User: The target is a site-specific integrase from Thermoleophilia.

Target sequence: MRHTGEHRHGWRLRAMIVVLWRAGLRIHEALALAEHDLDPRCGSLLVRNGKGGKRRELGMDEWGWEQLRPWLTARPELPGGKLFCIIDGPTRGRPWSSAAVRRECRRLAAQAGVRRRFAPHQLRTRTRSS

Starting nanobody, numbered sequentially along the chain: DVQLVESGGGLVHPGGSLRLSCAASGRTSLILVMGWFRQAPGKDREFVAAIVTEDGRTYYADSVQGRFTISRDNDKNSVYLQMNSLKPEDTAVYYCAADYLPRRPFGAEYFDYWGRGTQVTVSS

Predicted starting complex, target first:
């Protein structure tokens, strides 16, 4: 049975936003993740620091892992590689780029009219959520 | 943690049927794959069937394709293995397994959670 390809871009972007915001990764750290760097059992991600191959471990709560479920389910259907990869076309499976991530985040923010991805948690507590 | 409890094993004649059940409890919301493995005496644990919890895709070992059916209930806490046309070579301890990542191919080394097993014996 074929997947619904149009939803994959949304699932990928949601997963990216969650690891950036909820786990505290930088964009280049998220883009360097491989599937084997994920440990949902322990709630951790093994983050590559890039320079010198140094690594660090970050945590994410159960809510964060639940948000990743659709992308984590879809990812094995694409060619092997980094967790965040190109979905369509002749470069399918190759690493997603930081420029593309930033562009998609800006597009989402403009469409929604809010800065949800970049709003600090202290601003939400002060402005009182419904 | 996740706990898995199998039931439904037993003795059956060749050509018969059994339905295995596996109830999952604990932190089940993160499980993306559940499945069945089996181990015959003196052999390695081998893959039987798996179901991906998010979209319901199913996978089967060649030796059981067409005879066994894996399914999951609507509350997503239980998985079933309907075993039809049973043969003596299906005799084994059947283990329920679960994991957070639906890695392929489905090998025992990729599953973090296991039940205690239920014996299935196919004999005249």
């Amino acid at each position: 049975m074929r997947h619904t390809g149009e939803h994959r871009h949304g699932w990928r972007l949601r997963a990216m936003i969650v690891v950036l915001w909820r786990a505290g990764l930088r964009i280049h750290e998220a883009l360097a993740l491989a599937e084997h760097d994920l440990d949902p059992r322990c709630g951790s991600l093994l983050v590559r620091n890039g320079k010198g191959g140094k690594r660090r471990e970050l945590g994410m709560d159960e809510w964060g892992w639940e948000q990743l479920r659709p992308w984590l389910t879809a990812r094995p259907e694409l060619p092997g590689g980094k967790l965040f990869c190109i979905i369509d076309g002749p470069t399918r499976g190759r690493p997603w780029s930081s420029a593309a991530v930033r562009r998609e985040c800006r597009r989402l923010a403009a469409q929604a009219g809010v800065r949800r991805r970049f709003a600090p948690h202290q601003l939400r507590t002060r402005t009182r959520s419904s | 943690d996740v706990q898995l409890v199998e039931s439904g094993g037993g003795l059956v004649h060749p050509g018969g049927s059994l339905r295995l059940s596996c109830a999952a409890s604990g932190r089940t919301s993160l499980i993306l794959v559940m499945g069945w493995f089996r181990q015959a005496p003196g052999k390695d644990r081998e893959f039987v069937a798996a179901i991906v919890t998010e979209d319901g895709r199913t996978y089967y070992a060649d030796s059981v394709q067409g005879r066994f059916t894996i399914s999951r209930d609507n509350d997503k806490n239980s998985v079933y293995l309907q075993m039809n046309s049973l043969k003596p070579e299906d005799t084994a301890v059947y283990y329920c397994a679960a994991d957070y990542l639906p890695r392929r191919p489905f090998g025992a080394e990729y599953f973090d959670y296991w039940g205690r097993g239920t014996q299935v014996t196919v004999s005249s």

All structures and binding effects here are computed, and none has been checked by experiment.

What does T53W do in the binder's CDR2?

Expert: T53 has no assignable contacts, because the starting design has no reliable binding pose. The variant is predicted to bind more weakly. Its placement is also uncertain, so no contact explains the loss.

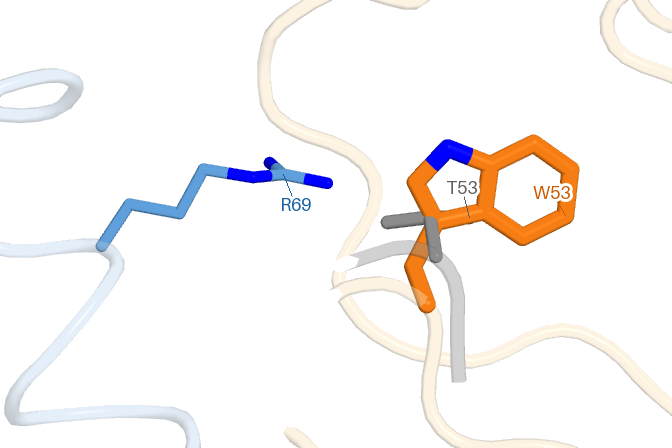
T53W near target R69, with the old side chain gray, the new one orange and target residues blue. Here and below, any dashes link polar atoms that lie close in one sampled model; some don't hold up in repeat predictions, and the text doesn't count them.

User: What about R104D in CDR3?

Expert: The partners of R104 are likewise unknown. Reversing its charge is predicted to be deleterious, and the pose remains unresolved.

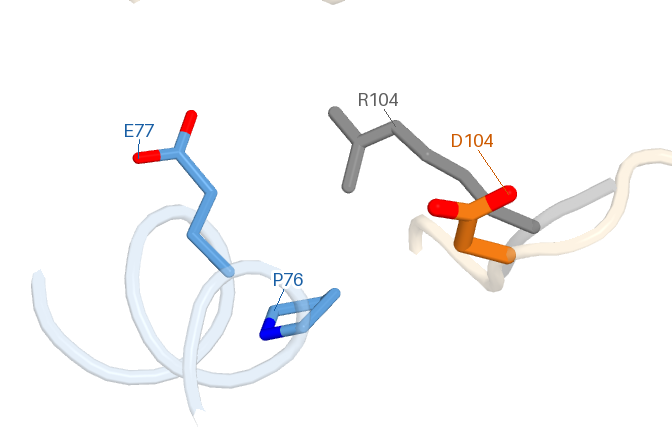
R104D with target P76 and E77.

User: And L30R together with L32A in CDR1?

Expert: Neither leucine can be placed against the target. Predicted affinity decreases. Losing hydrophobic surface may matter, but there is no dependable pose, and the two effects cannot be separated.

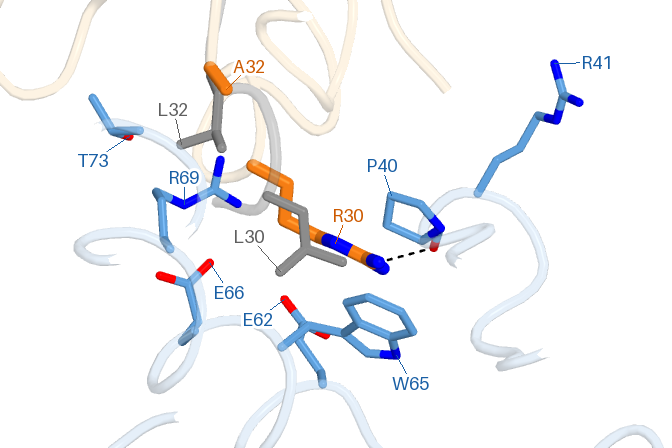
L30R and L32A with target residues including P40, W65 and R69.

User: How does R104G fare?

Expert: This removes the arginine side chain, whose contacts are undefined. The variant is predicted to bind more weakly, still without a settled pose. Arginine outperforms both replacements for no visible reason, and the starting design remains the parent.

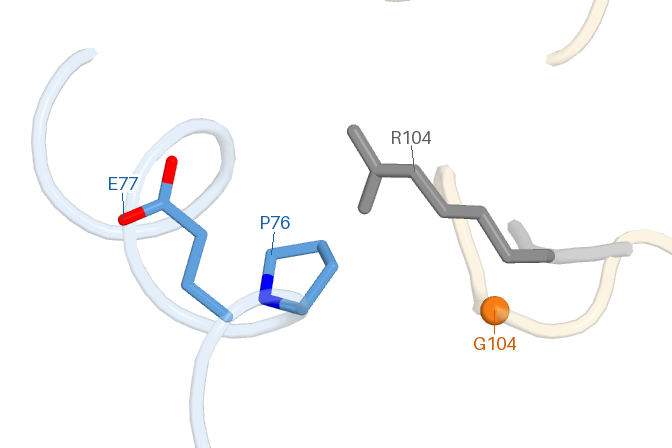
R104G with target P76 and E77.

User: What happens with D112M in CDR3?

Expert: D112 has no known partner in the parent. Predicted affinity increases, and this variant becomes the parent. A credible pose now emerges, with M112 lying against target R41. Methionine may suit the aliphatic stretch of that arginine, though one contact need not explain the whole change.

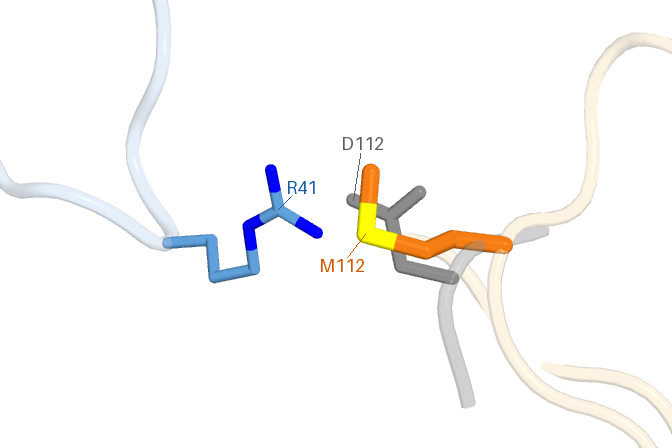
D112M beside target R41.

User: What about E54G in CDR2?

Expert: E54 forms a salt bridge with target R69 and rests against target T73, both on a helix. The variant is predicted to bind much more weakly and loses its defined pose. Glycine can supply neither charge pairing nor side-chain packing, and it may also loosen the loop.

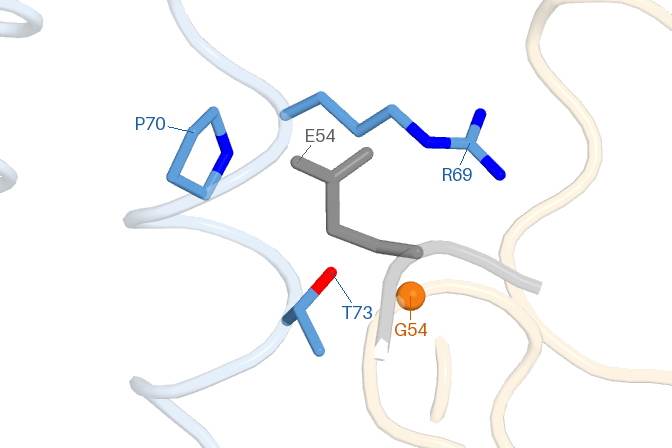
E54G with target R69, P70 and T73.

User: And Y100Q in CDR3?

Expert: Y100 sits against P40 and R41 in a target loop. Predicted affinity decreases sharply, and the binder can no longer be placed reliably. Polar glutamine is probably a poor substitute for a ring covering proline and the hydrocarbon part of arginine.

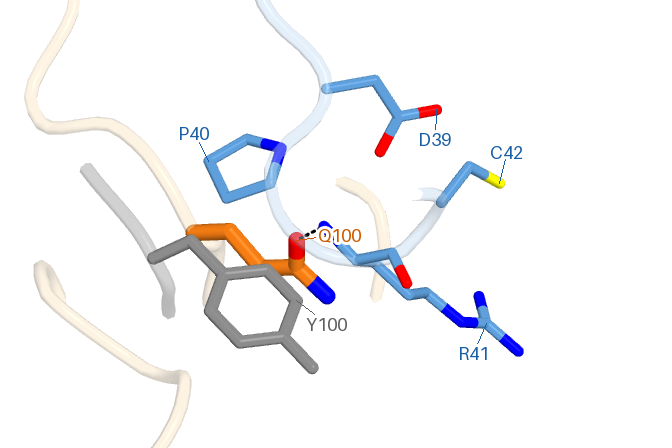
Y100Q with target D39, P40, R41 and C42.

User: What if L30V is combined with Y59L in CDR2?

Expert: Binder L30 nestles against target P40, E62 and W65, while binder Y59 hydrogen-bonds to target E77. The pair is predicted to be strongly deleterious, leaving no trustworthy pose. Valine has less reach than leucine, and leucine lacks tyrosine's hydroxyl, so either substitution could be responsible.

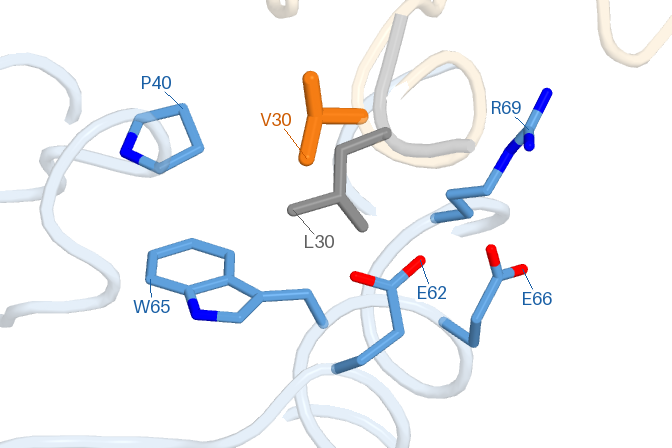
L30V with target P40, E62, W65, E66 and R69.

User: How about L30Q with T53D?

Expert: L30 covers that same patch, and binder T53 hydrogen-bonds to target R69. This variant is predicted to bind far more weakly. Its contacts are unresolved. Aspartate might seem a natural partner for arginine, but it could have the wrong geometry, or glutamine could spoil the packing around target W65. Neither is tested alone.

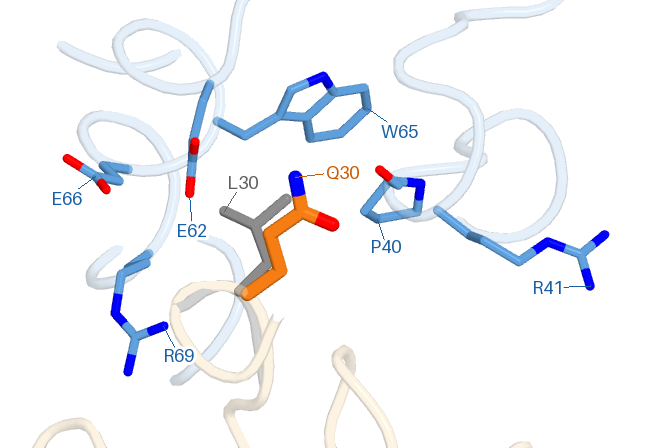
L30Q overlaid on the parent's pose, with target residues including P40, E62 and W65.

User: What does S29I do in CDR1?

Expert: S29 hydrogen-bonds to target E62 and, through its backbone, to target R69. Predicted affinity decreases. Isoleucine keeps the backbone bond and leans on target E66, but loses the bond to E62. A small hydroxyl side chain appears to suit this acidic patch better than hydrophobic bulk.

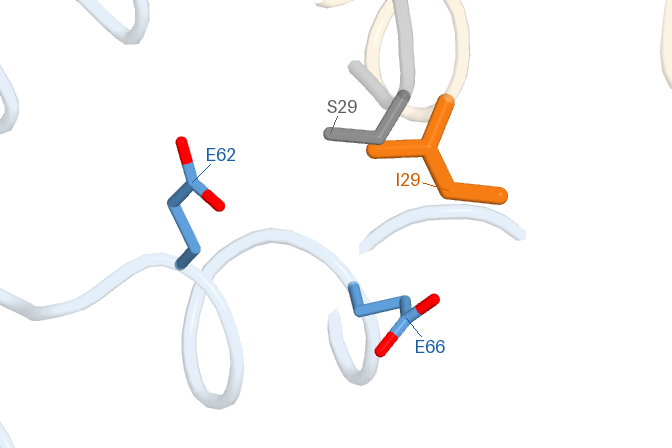
S29I with target E62 and E66.

User: And D55E in CDR2?

Expert: D55 only grazes target T73. The substitution is predicted to be deleterious, and the pose becomes uncertain. A longer acidic side chain might be repelled by target E77, but the original light contact does not explain the result.

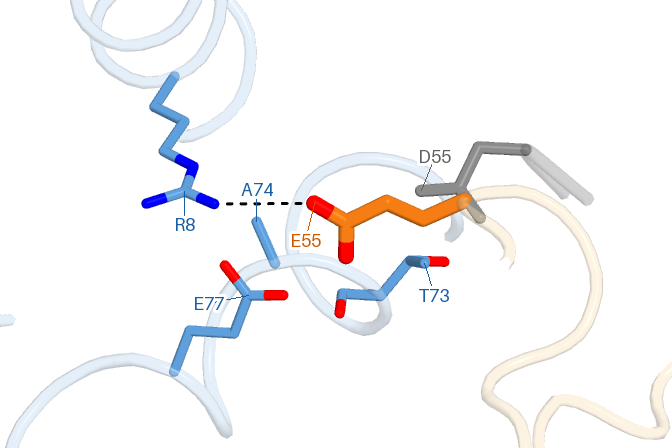
D55E with target R8, T73, A74 and E77.

User: What about P102I in CDR3?

Expert: P102 makes marginal contact with target L72, T73 and P76. The variant is predicted to bind more tightly, so P102I joins D112M in the parent. Isoleucine packs against target P76, probably reaching this nonpolar surface better than the compact proline. Elsewhere, binder L30 gains contact with target E66, while binder L101 loses its packing against target L72.

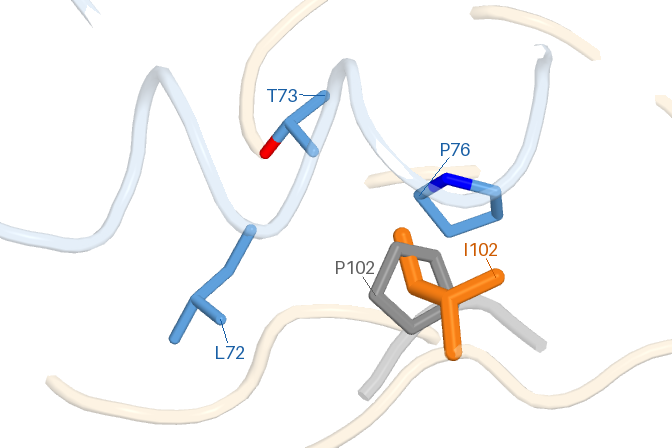
P102I with target L72, T73 and P76.

User: How does I31Y in CDR1 compare?

Expert: I31 hydrogen-bonds to target R69 through its backbone. With tyrosine, predicted affinity decreases. That bond survives, but neighboring binder L30 loses its packing against target E62, W65 and E66, and binder D55 comes close to the like-charged target E77. The larger ring may shift how the loops sit, harming the interface indirectly.

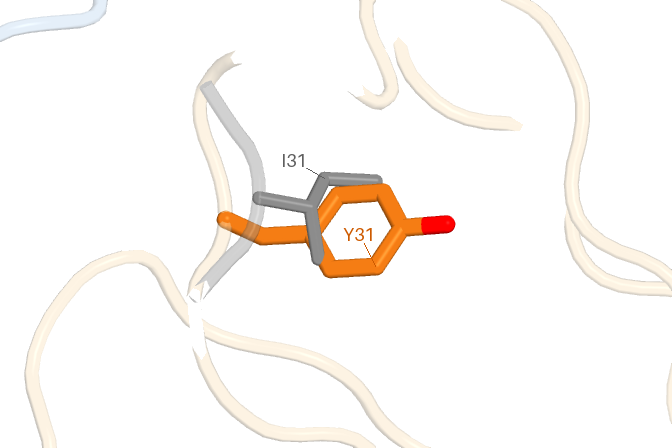
I31Y, with no target residue near enough to be drawn.

User: What happens with Y100L?

Expert: The parent's tyrosine lies against target P40 and R41. Leucine is predicted to be beneficial and is carried forward. It keeps both contacts, and binder E54 gains packing against target P70. Taken with Y100Q, this suggests that the site needs hydrophobic character, while the aromatic ring and hydroxyl are dispensable.

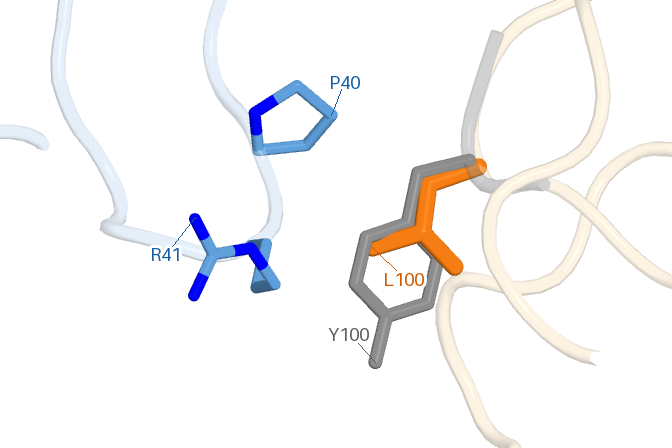
Y100L with target P40 and R41.

User: And R57L in CDR2 with Y113V in CDR3?

Expert: R57 lies along target E77 and forms a salt bridge with it, whereas Y113 just brushes target R41. Predicted affinity decreases steeply, and no clear pose remains. The missing salt bridge is a plausible cause, but Y113V may contribute too.

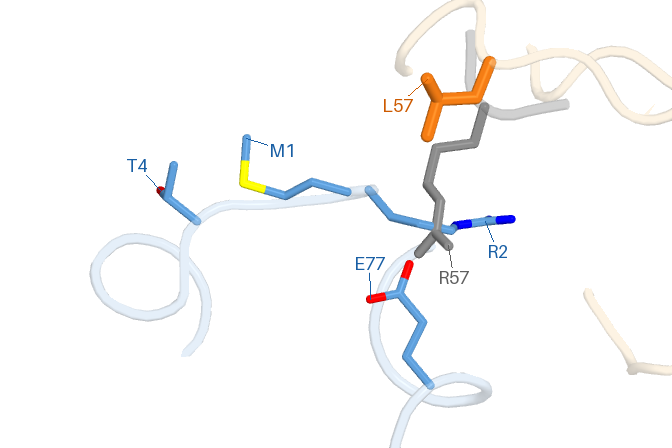
R57L with target M1, R2, T4 and E77.

User: What does Y113Q do by itself?

Expert: Y113 has only that glancing contact with target R41. The variant is predicted to bind more weakly, so tyrosine stays. Glutamine touches R41 just as lightly, and the contacts leave the difference unexplained.

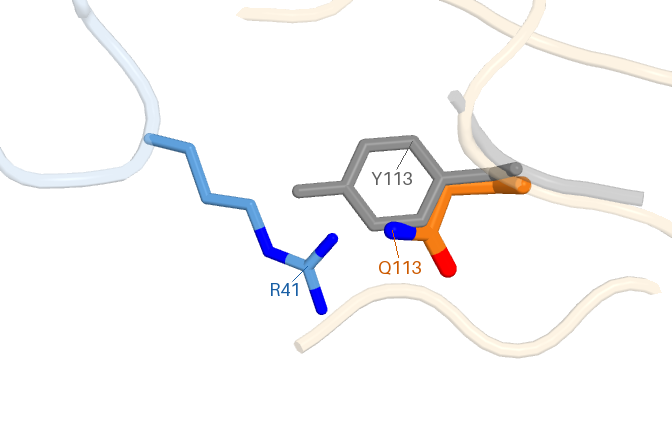
Y113Q beside target R41.

User: What about G107R with M112D, both in CDR3?

Expert: G107 has no persistent target contact, and M112, which here reverts to the starting aspartate, rests on target R41. Predicted affinity increases, and both substitutions enter the parent. R107 also finds no stable partner on the target, while D112 keeps the packing against R41 and binder Y113 now joins it. Aspartate may complement the arginine's charge, although no salt bridge is modeled between them. Neither substitution can take the credit alone, but methionine is evidently unnecessary in this background.

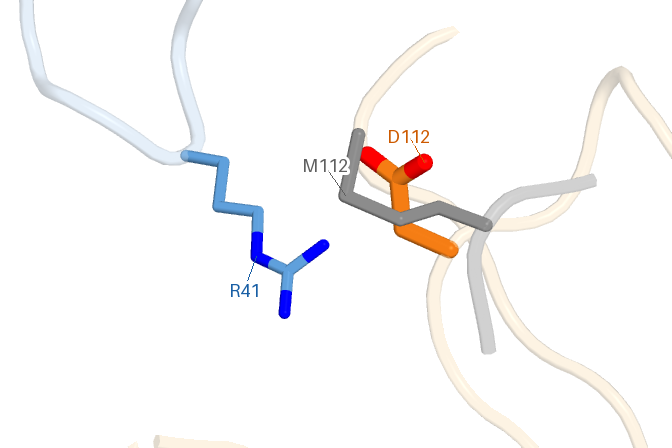
M112D beside target R41.

User: Which design is best overall, and what does this target want from a binder?

Expert: The best design is that latest parent: DVQLVESGGGLVHPGGSLRLSCAASGRTSLILVMGWFRQAPGKDREFVAAIVTEDGRTYYADSVQGRFTISRDNDKNSVYLQMNSLKPEDTAVYYCAADLLIRRPFRAEYFDYWGRGTQVTVSS

It differs from the start by Y100L, P102I and G107R, and is predicted to bind much more tightly, with a confidently modeled interface.

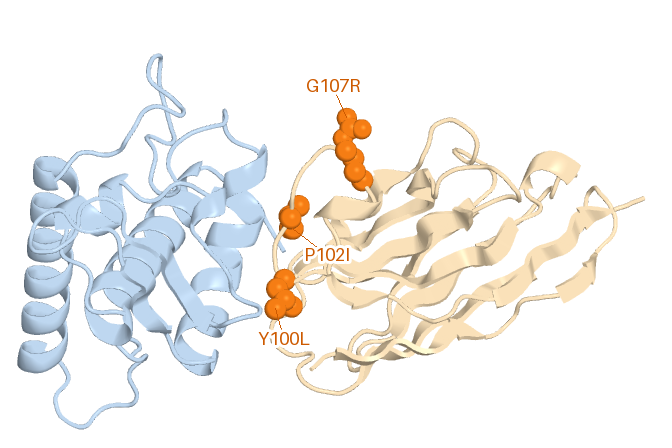
The whole final complex, with the target pale blue, the binder pale orange and side chains that differ from the start as orange spheres.

The predictions favor a polar network along the target's helical surface. Target R69 is its center, making backbone hydrogen bonds with binder S29 and I31, a hydrogen bond with T53 and a salt bridge with E54. On either side, the small hydroxyl side chain of binder S29 meets target E62 and E66, and positively charged binder R57 pairs with target E77.

Around this network, they favor aliphatic side chains on the binder: L30 against target E62, W65 and E66, L32 against R69 and L72, and I102 against T73 and P76. On the target loop, binder L100 covers P40 and R41, and binder L101 covers L38 and P40. Target R41 also packs with binder D112 and Y113 and forms a salt bridge with framework D1.

The predictions argue against removing the binder's acid at 54, lengthening the one at 55, placing glutamine at 100 or 113, or adding bulk at 29 or 31. They also support keeping L30 and R57, though that evidence comes from paired substitutions.